Nanobody design against a Photobacterium DUF2982 protein

The starting design is a 119-residue nanobody modelled against a DUF2982 domain-containing protein from Photobacterium, possibly a single domain of it.

Target sequence: MLLATRYFNTSTMSFTLTFMHCQFHSHYGGWTTTWHNIAHIDHATLGSQGWHSSLPWIGIRLKSYDHFIQTICPRVASRILLEQRILLVMALKHSDSPNYQLEDILFDDSPFITQNGEQLLGLQAMLANRMRYNRELLGFDFFIADDVLDRPINDFIGLLRRYKAAAA

Starting nanobody: QVQLVESGGGLVQAGGSLRLSCAASGITDEIAVMGWYRQAPGKERELVAGIGRLIGKTYYADSVKGRFTISRDNAKNTVYLQMNSLKPEDTAVYYCAARPIGGLEIDYWGQGTQVTVSS

Co-folded model of the target and the binder:
């Protein structure tokens, strides 16, 4: 497949997909990750033994948090923390999660040590902690809402997976 | 395809201590949470303590706070429950349990180990 830089827009949001990077843009700024740093892309679901409900979100699981968190625009990090908190709330309410109370995890900013040994503090630590809680409860570190996509969610997932596969 | 094997149970006098171990084997990379449940005769199974494999955040039932400590060794895929100041009320079968990444419920259980606390 021939790779090309592509731009996808909604009213206030867009994506740039290159042969190396997946980039999200908004009027708050954006985030960037390499395809190599993405471990898994799938339709987010909420479920337990033998059942799953599809959510209107794409789930992203990263290999390493370092570059993503260190380069994400702080306003976008804050928006992820605010807008995507509902996913963590729903997951917690639907599980007997003995490890967590909502008030203890929702804005947990405890210092975080990345896989590469970097210490994160403040907003960066809060985002890293959220991504870990999201991974434990939902299987993904962060999400992309279907309302920022220019096509049906499963078609967009297919597109992302093709770029990721080509970047191997 | 995760197996959980408990050890360290036994008989102990009130006020004494025991340390339980739970070793996980199989496809352990997909474990999100490990923990301990207990079931006394005639009672429902109850959560005692848990620890997240990714972040390491712990949880304790109110009845054991300050007396029990859960810890992990991710390299060995093992969790430990240090039980101090044991009471007769702690007598139960203790089960190791694991919840997978992205799962909302416990999917894996050990066979259980008996803890008996005598007066």
């Amino acid at each position: 497949m021939l790779l090309a830089t592509r731009y996808f827009n909604t009213s206030t949001m867009s994506f740039t997909l290159t042969f190396m990077h997946c980039q999200f843009h908004s009027h708050y700024g954006g985030w960037t990750t390499t395809w190599h740093n993405i471990a898994h892309i799938d339709h987010a679901t909420l479920g337990s033994q033998g059942w799953h409900s599809s959510l209107p979100w794409i789930g992203i699981r990263l290999k390493s948090y370092d570059h993503f968190i260190q380069t994400i625009c702080p306003r976008v990090a804050s928006r992820i923390l605010l807008e995507q908190r509902i996913l963590l709330v729903m997951a917690l309410k639907h599980s007997d999660s003995p490890n967590y109370q909502l008030e203890d995890i929702l804005f947990d900013d405890s210092p975080f040590i990345t896989q590469n040994g970097e210490q994160l503090l403040g907003l960066q630590a809060m985002l890293a902690n959220r991504m870990r809680y999201n991974r434990e409860l939902l299987g993904f570190d962060f999400f992309i809402a279907d309302d920022v996509l220019d096509r049906p969610i499963n078609d967009f997932i297919g597109l992302l997976r093709r770029y990721k596969a080509a970047a191997a | 395809q995760v197996q959980l094997v408990e050890s360290g149970g036994g008989l102990v006098q009130a006020g004494g201590s025991l340390r339980l171990s739970c070793a996980a084997s199989g496809i352990t990379d997909e474990i999100a949470v490990m923990g301990w449940y207990r079931q006394a005769p005639g009672k429902e199974r109850e959560l005692v303590a848990g620890i997240g494999r990714l972040i390491g955040k712990t949880y304790y039932a109110d009845s054991v706070k300050g007396r029990f400590t859960i810890s992990r060794d991710n390299a060995k895929n093992t969790v430990y429950l240090q039980m101090n100041s044991l009471k007769p009320e702690d007598t139960a079968v203790y089960y190791c349990a694991a919840r997978p990444i992205g799962g909302l419920e416990i999917d894996y259980w050990g066979q259980g180990t008996q803890v008996t606390v005598s007066s």

Every structure and outcome here comes from computation, not from measured binding. Numbering runs sequentially along each chain rather than by an antibody scheme, and all substitutions are in the binder.

The binder's A32 in CDR1, L54 and I55 in CDR2, and I101 in CDR3 rest on a helical stretch of the target spanning R132 to E136. Binder R99 and G102 hydrogen-bond to the backbone of target E136. Binder K57 and Y59 reach the target loop at P98 to Y100, while binder L104 nestles among target L46, G47, A91, H94 and S95.

The first candidate changes K to R at position 57, where the lysine lies against target Y100, I105 and Y133. Given this substitution, the binder is expected to bind about as well as before, so the start remains the working design. The arginine forms a salt bridge with target D104 but leaves I105, and binder E105 comes near the like-charged target D96. These effects may cancel.

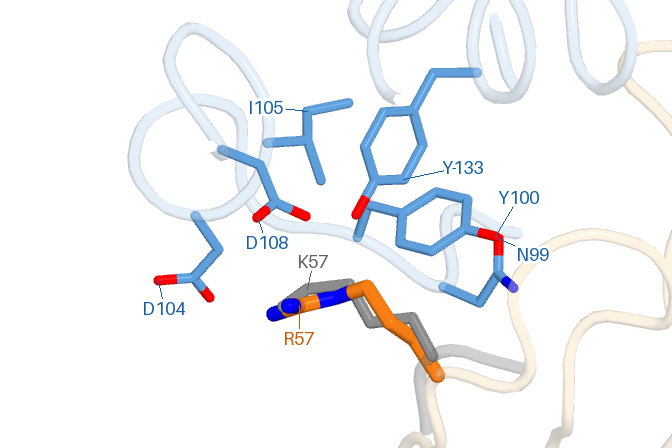
K to R at position 57 near target Y100, D104 and Y133, with the old side chain gray, the new one orange and target residues blue. Each close-up shows one of several predicted models, with close polar atoms joined by dashes; the text counts only contacts that most of the models share.

The next candidate combines I to L at position 51, I to D at 55, G to Y at 102 and E to H at 105. I51 has no stable contact, I55 touches target R132 and Y133, G102 bonds to target E136, and E105 touches target S48. Predicted engagement wanes, and the candidate is dropped. No reliable pose emerges to show which substitution is responsible.

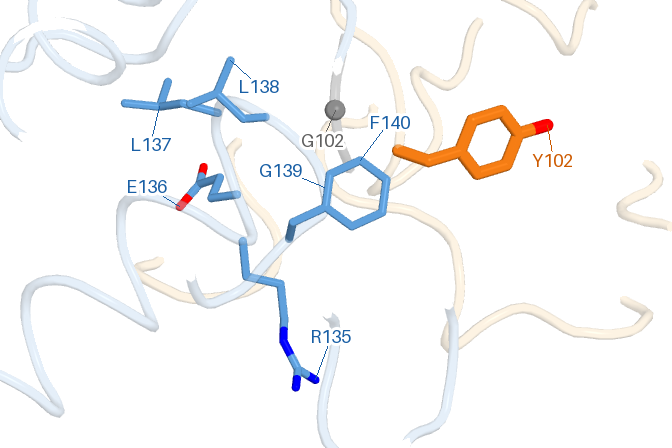
G to Y at position 102, with target R135, E136 and L137.

Another candidate changes Y to H at position 59, where the tyrosine leans on target P98 and N99. The predicted binding verdict is steady, and the tyrosine stays. Histidine keeps only the N99 contact, suggesting that touching P98 from here adds little.

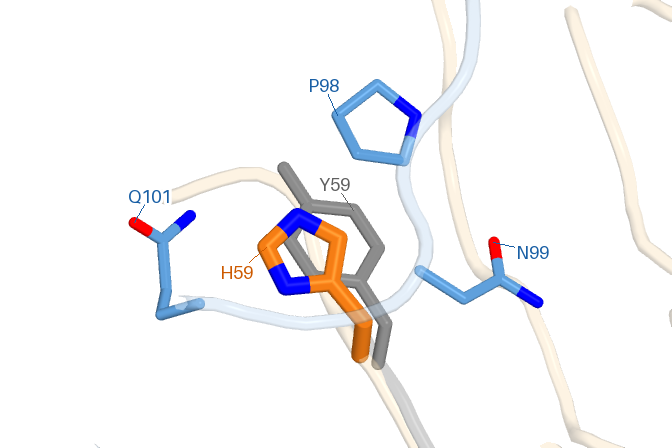
Y to H at position 59, with target P98 and N99.

Next come K to Y at position 57, I to Y at 101, G to V at 102 and G to I at 103. K57 lies by target Y133, I101 and G102 meet target R135 and E136, and G103 grazes target G47, E136 and L137. With these substitutions the binder is predicted to bind worse, and none is kept. Its placement is uncertain, though three adjacent enlargements may crowd CDR3.

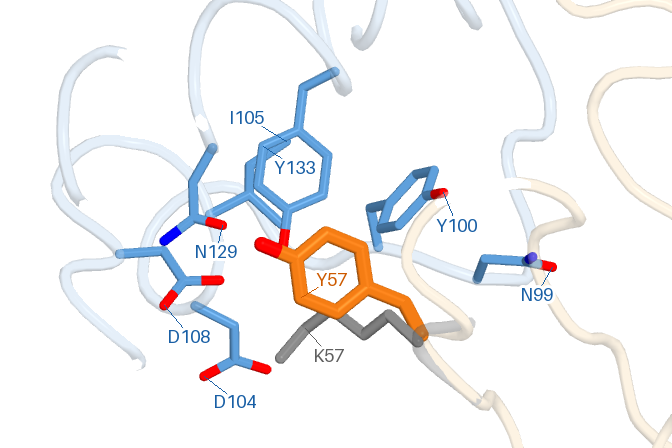
K to Y at position 57, overlaid on the earlier pose beside target Y100 and Y133.

The following candidate has G to V at position 50, I to L at 55, I to A at 101 and L to E at 104. G50 has no regular partner, both isoleucines touch the target helix, and L104 occupies the patch around target L46 and A91. Modelled engagement weakens, so the start stands. There is no dependable pose, but a charge in that partly nonpolar patch could be costly.

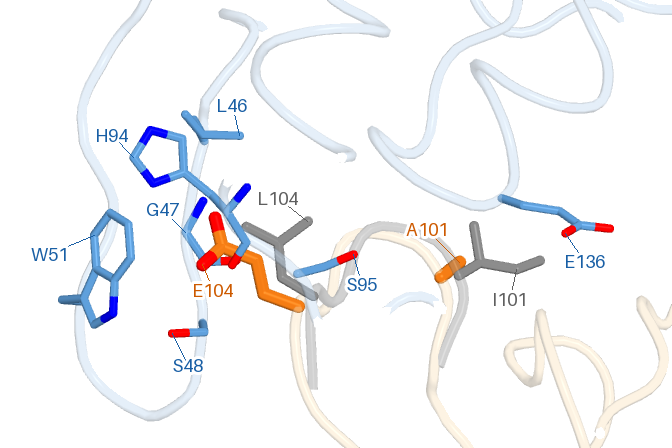
L to E at position 104 and I to A at 101, overlaid on the earlier pose near target L46, H94 and E136.

Another set is G to P at position 50, I to Y at 101, G to A at 103 and L to I at 104. Of the old residues, I101 and L104 make the firm contacts, with target R135 and the L46 patch respectively. The computed verdict is worsened binding, and the set is discarded. Without a settled pose, the contacts cannot explain why.

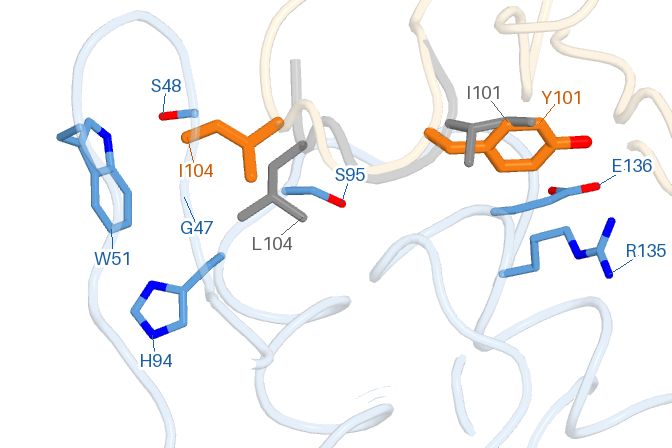
L to I at position 104 and I to Y at 101, overlaid on the earlier pose near target H94 and R135.

The next candidate carries I to E at position 51, I to V at 55, G to R at 103 and E to V at 105. I51 and G103 touch little or nothing, I55 meets target R132 and Y133, and E105 meets target S48. So altered, the binder is predicted to bind better, and it becomes the working design. V55 keeps both partners, E51 has none, R103 brushes target L137, and V105 lies against target Q49 and D96. Binder K57 loses target I105. Removing a negative charge near D96 may help, although no candidate tests that alone.

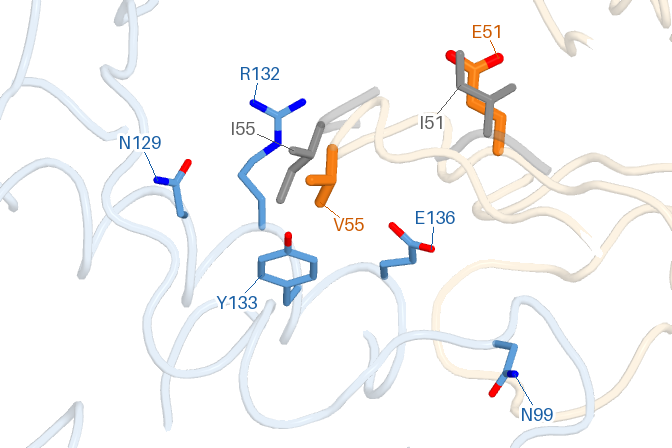
I to V at position 55 and I to E at 51, with target R132 and Y133.

Next is L to F at position 104. The leucine now touches target L46, A91, H94, S95 and L137, and shares a backbone hydrogen bond with target D96. Predicted engagement falls sharply, so leucine stays. The variant cannot be placed reliably; perhaps the flat ring suits this patch less well than a branched chain.

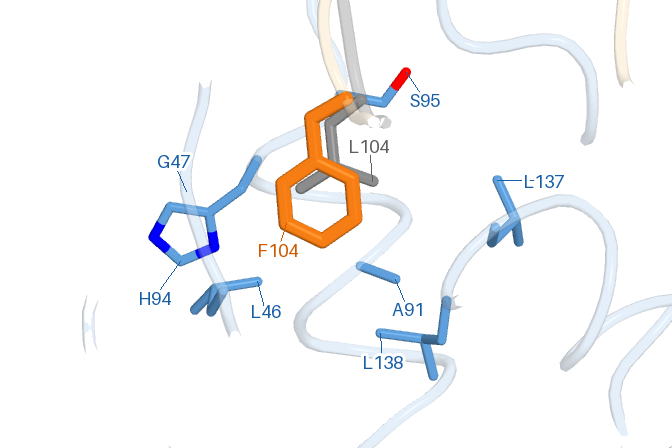
L to F at position 104, with target L46, A91, H94 and L137.

Another candidate joins V to T at position 33, R to I at 99, L to M at 104 and I to M at 106. V33 touches target E136, while R99 forms a salt bridge with it and bonds to target S97. L104 fills its patch, and I106 skims target D96 and S97. Binding is predicted to worsen, and the working design stands. The pose is unresolved, but isoleucine cannot replace arginine's salt bridge, which is one possible cost.

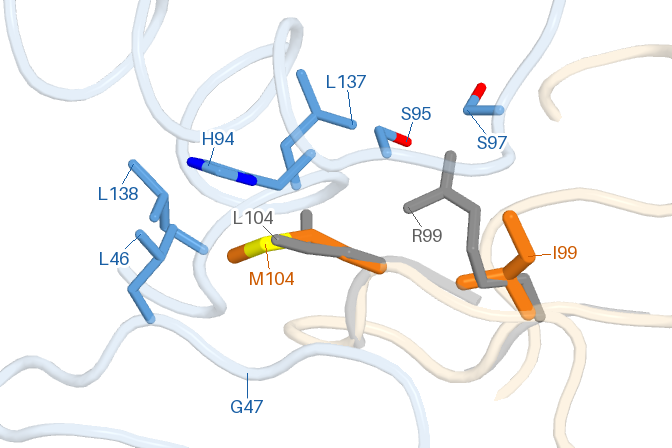
L to M at position 104 and R to I at 99, with target L46, H94 and S97.

The following candidate has L to G at position 54, K to F at 57 and L to H at 104. L54 covers target R135 and E136 and bonds through its backbone to target R132, K57 touches target Y100 and Y133, and L104 sits as before. This binder is expected to bind far worse and is set aside. No trustworthy pose is available to separate the effects.

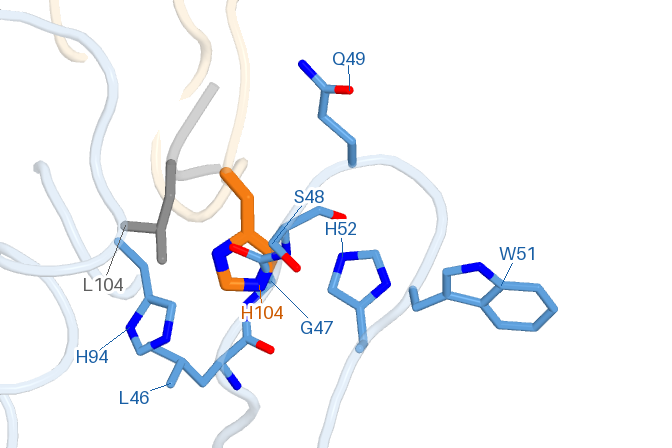
L to H at position 104, overlaid on the earlier pose near target L46, G47 and H94.

Then L to G at position 54 is tried alone, removing the side chain that covers target R135 and E136. Computed engagement drops steeply, and leucine is retained. This substitution is enough to leave the pose undefined, plausibly through lost packing on the helix or a floppier CDR2.

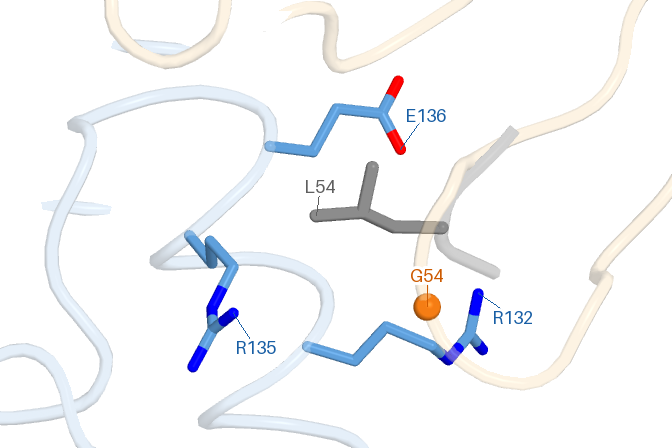
L to G at position 54, with target R132, R135 and E136.

The next candidate changes G to R at position 52, where glycine only grazes target Y100 and E136. The predicted verdict is improved binding, making this the working design. The arginine reaches target S97 and Y100 and forms a salt bridge with E136, so it probably fills a gap while complementing the acid. Elsewhere, binder E30 pairs with target R135, binder R99 bonds to target S95, and binder I101 meets target R61. Binder V33 and K57 lose target E136 and Y100, respectively.

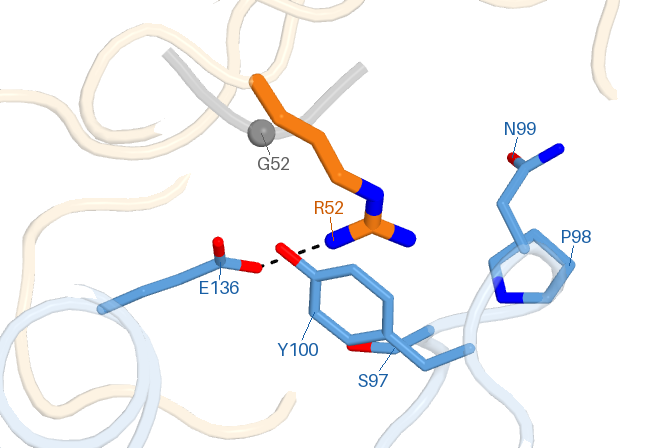
G to R at position 52, with target S97, Y100 and E136.

Next come P to R at position 100, I to Q at 101 and L to W at 104. P100 brushes target E136, I101 touches target R61 and R135, and L104 holds its patch. With these, the binder is predicted to bind worse, and they are not kept. W104 retains most of the patch, so size alone seems not to explain the phenylalanine result. R100 still only brushes E136, and Q101 loses R61. Although binder K57 gains a salt bridge with target D108, binder E30 and G102 lose their bonds to target R135, and R99 its bond to target S95. Those losses may outweigh the gains.

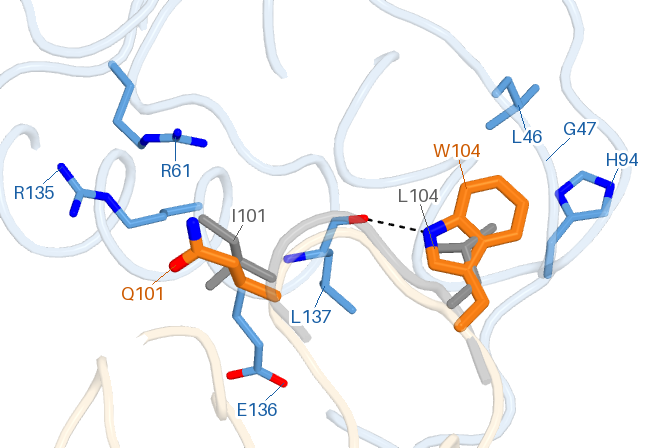
L to W at position 104 and I to Q at 101, with target L46, R61, R135 and L137.

Another candidate has A to R at position 32, R to H at 52, R to L at 99 and I to Q at 101. A32 touches target E136, both arginines form salt bridges with it, and I101 meets target R61 and R135. Predicted engagement wanes greatly, leaving the working design unchanged. No clear pose results, but removing both positive partners of E136 is a plausible cause.

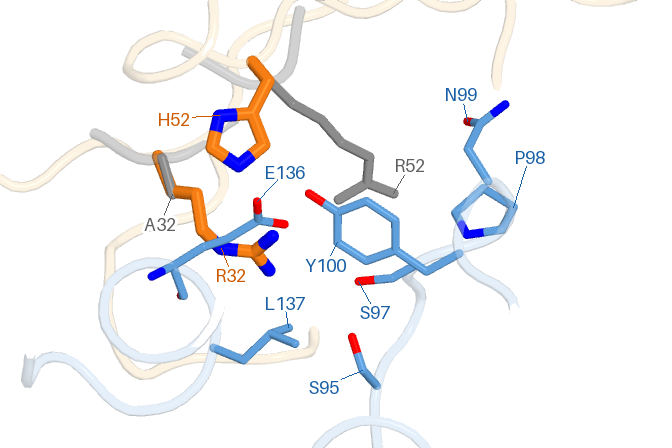
R to H at position 52 and A to R at 32, overlaid on the earlier pose near target Y100 and E136.

The next substitution is T to V at position 28, a CDR1 site with no lasting target contact. The computed verdict is improved binding, and valine enters the working design. It makes no lasting contact either. Binder V33 and V55 gain contacts with target E136 and R132, while binder E30 and I101 lose theirs with target R135 and R61. Any benefit is presumably indirect, and the contacts do not explain it.

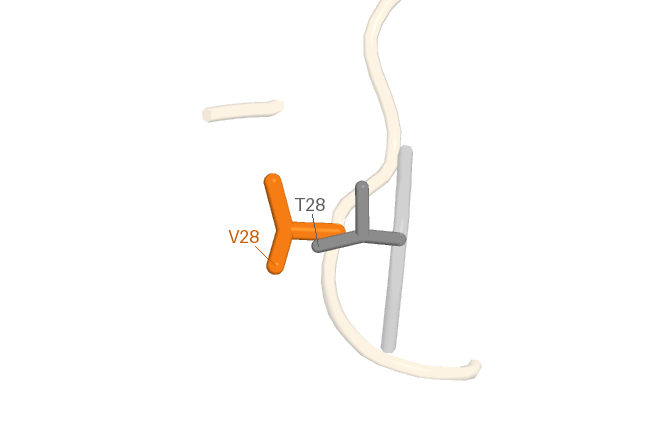
T to V at position 28, with no target residue close enough to draw.

Another set is R to F at position 53, Y to N at 59 and P to N at 100. R53 has no stable partner, while Y59 and P100 just reach target P98 and E136. Given this set, the binder is expected to bind better, so the set is carried forward. F53 stays off the target, and both asparagines touch only lightly. Binder E30 gains a salt bridge with target R61, and binder A32 leaves target E136. The loops may have adjusted, but no single substitution can be credited.

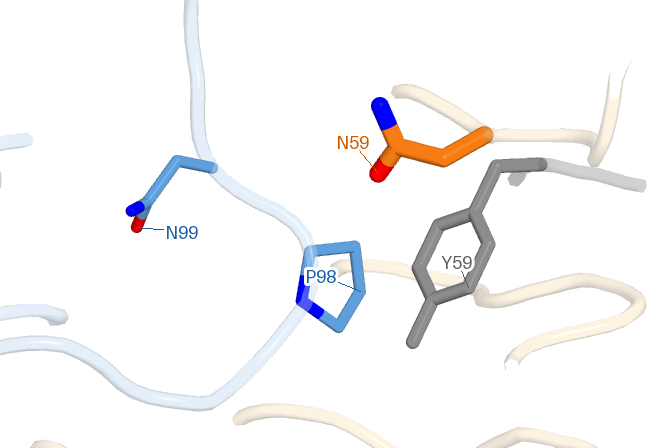
Y to N at position 59, with target P98 and N99.

The next candidate changes G to T at position 102, where the glycine backbone bonds to the backbones of target R135 and E136. Modelled engagement falls heavily, and glycine stays. The variant has no reliable pose. A branched side chain may block the close approach or backbone shape those bonds need, consistent with the poorer candidates carrying valine or tyrosine here.

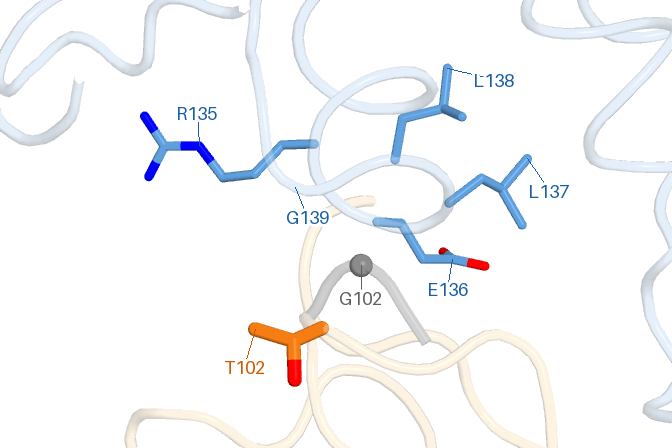
G to T at position 102, overlaid on the earlier pose beside target R135 and E136.

The best design overall carries V28, E51, R52, F53, V55, N59, N100, R103 and V105. Its interface is modelled with confidence, and it is predicted to bind far better than the start.

Final nanobody: QVQLVESGGGLVQAGGSLRLSCAASGIVDEIAVMGWYRQAPGKERELVAGERFLVGKTNYADSVKGRFTISRDNAKNTVYLQMNSLKPEDTAVYYCAARNIGRLVIDYWGQGTQVTVSS

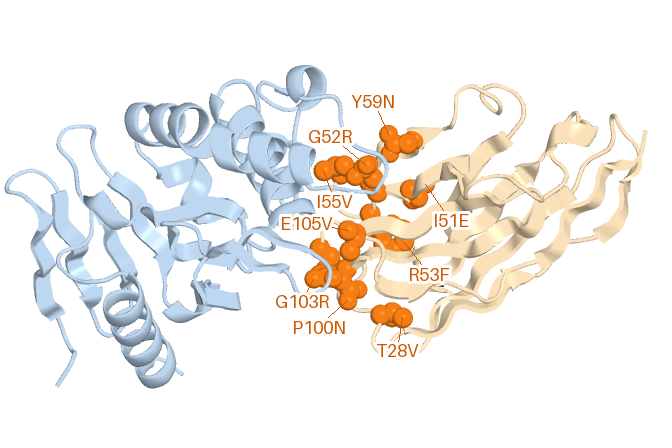
The final complex, with the target pale blue, the binder pale orange and side chains that differ from the start as orange spheres.

The predictions favor a binder that surrounds target E136, with arginines at positions 52 and 99 for salt bridges and glycine at 102 for backbone pairing. Nonpolar side chains at binder positions 33, 54, 55 and 101 cover the same helix, and leucine at 104 fits the patch formed by target L46, A91, H94 and L137. Position 57 accepts lysine or arginine, and 59 is tolerant. An uncharged residue at 105, beside target D96, looks suitable, though the evidence comes only from combined substitutions. The predictions argue most clearly against glycine at 54, threonine at 102 and phenylalanine at 104, and more tentatively against other replacements of G102 or L104 and against removing the arginines that pair with target E136.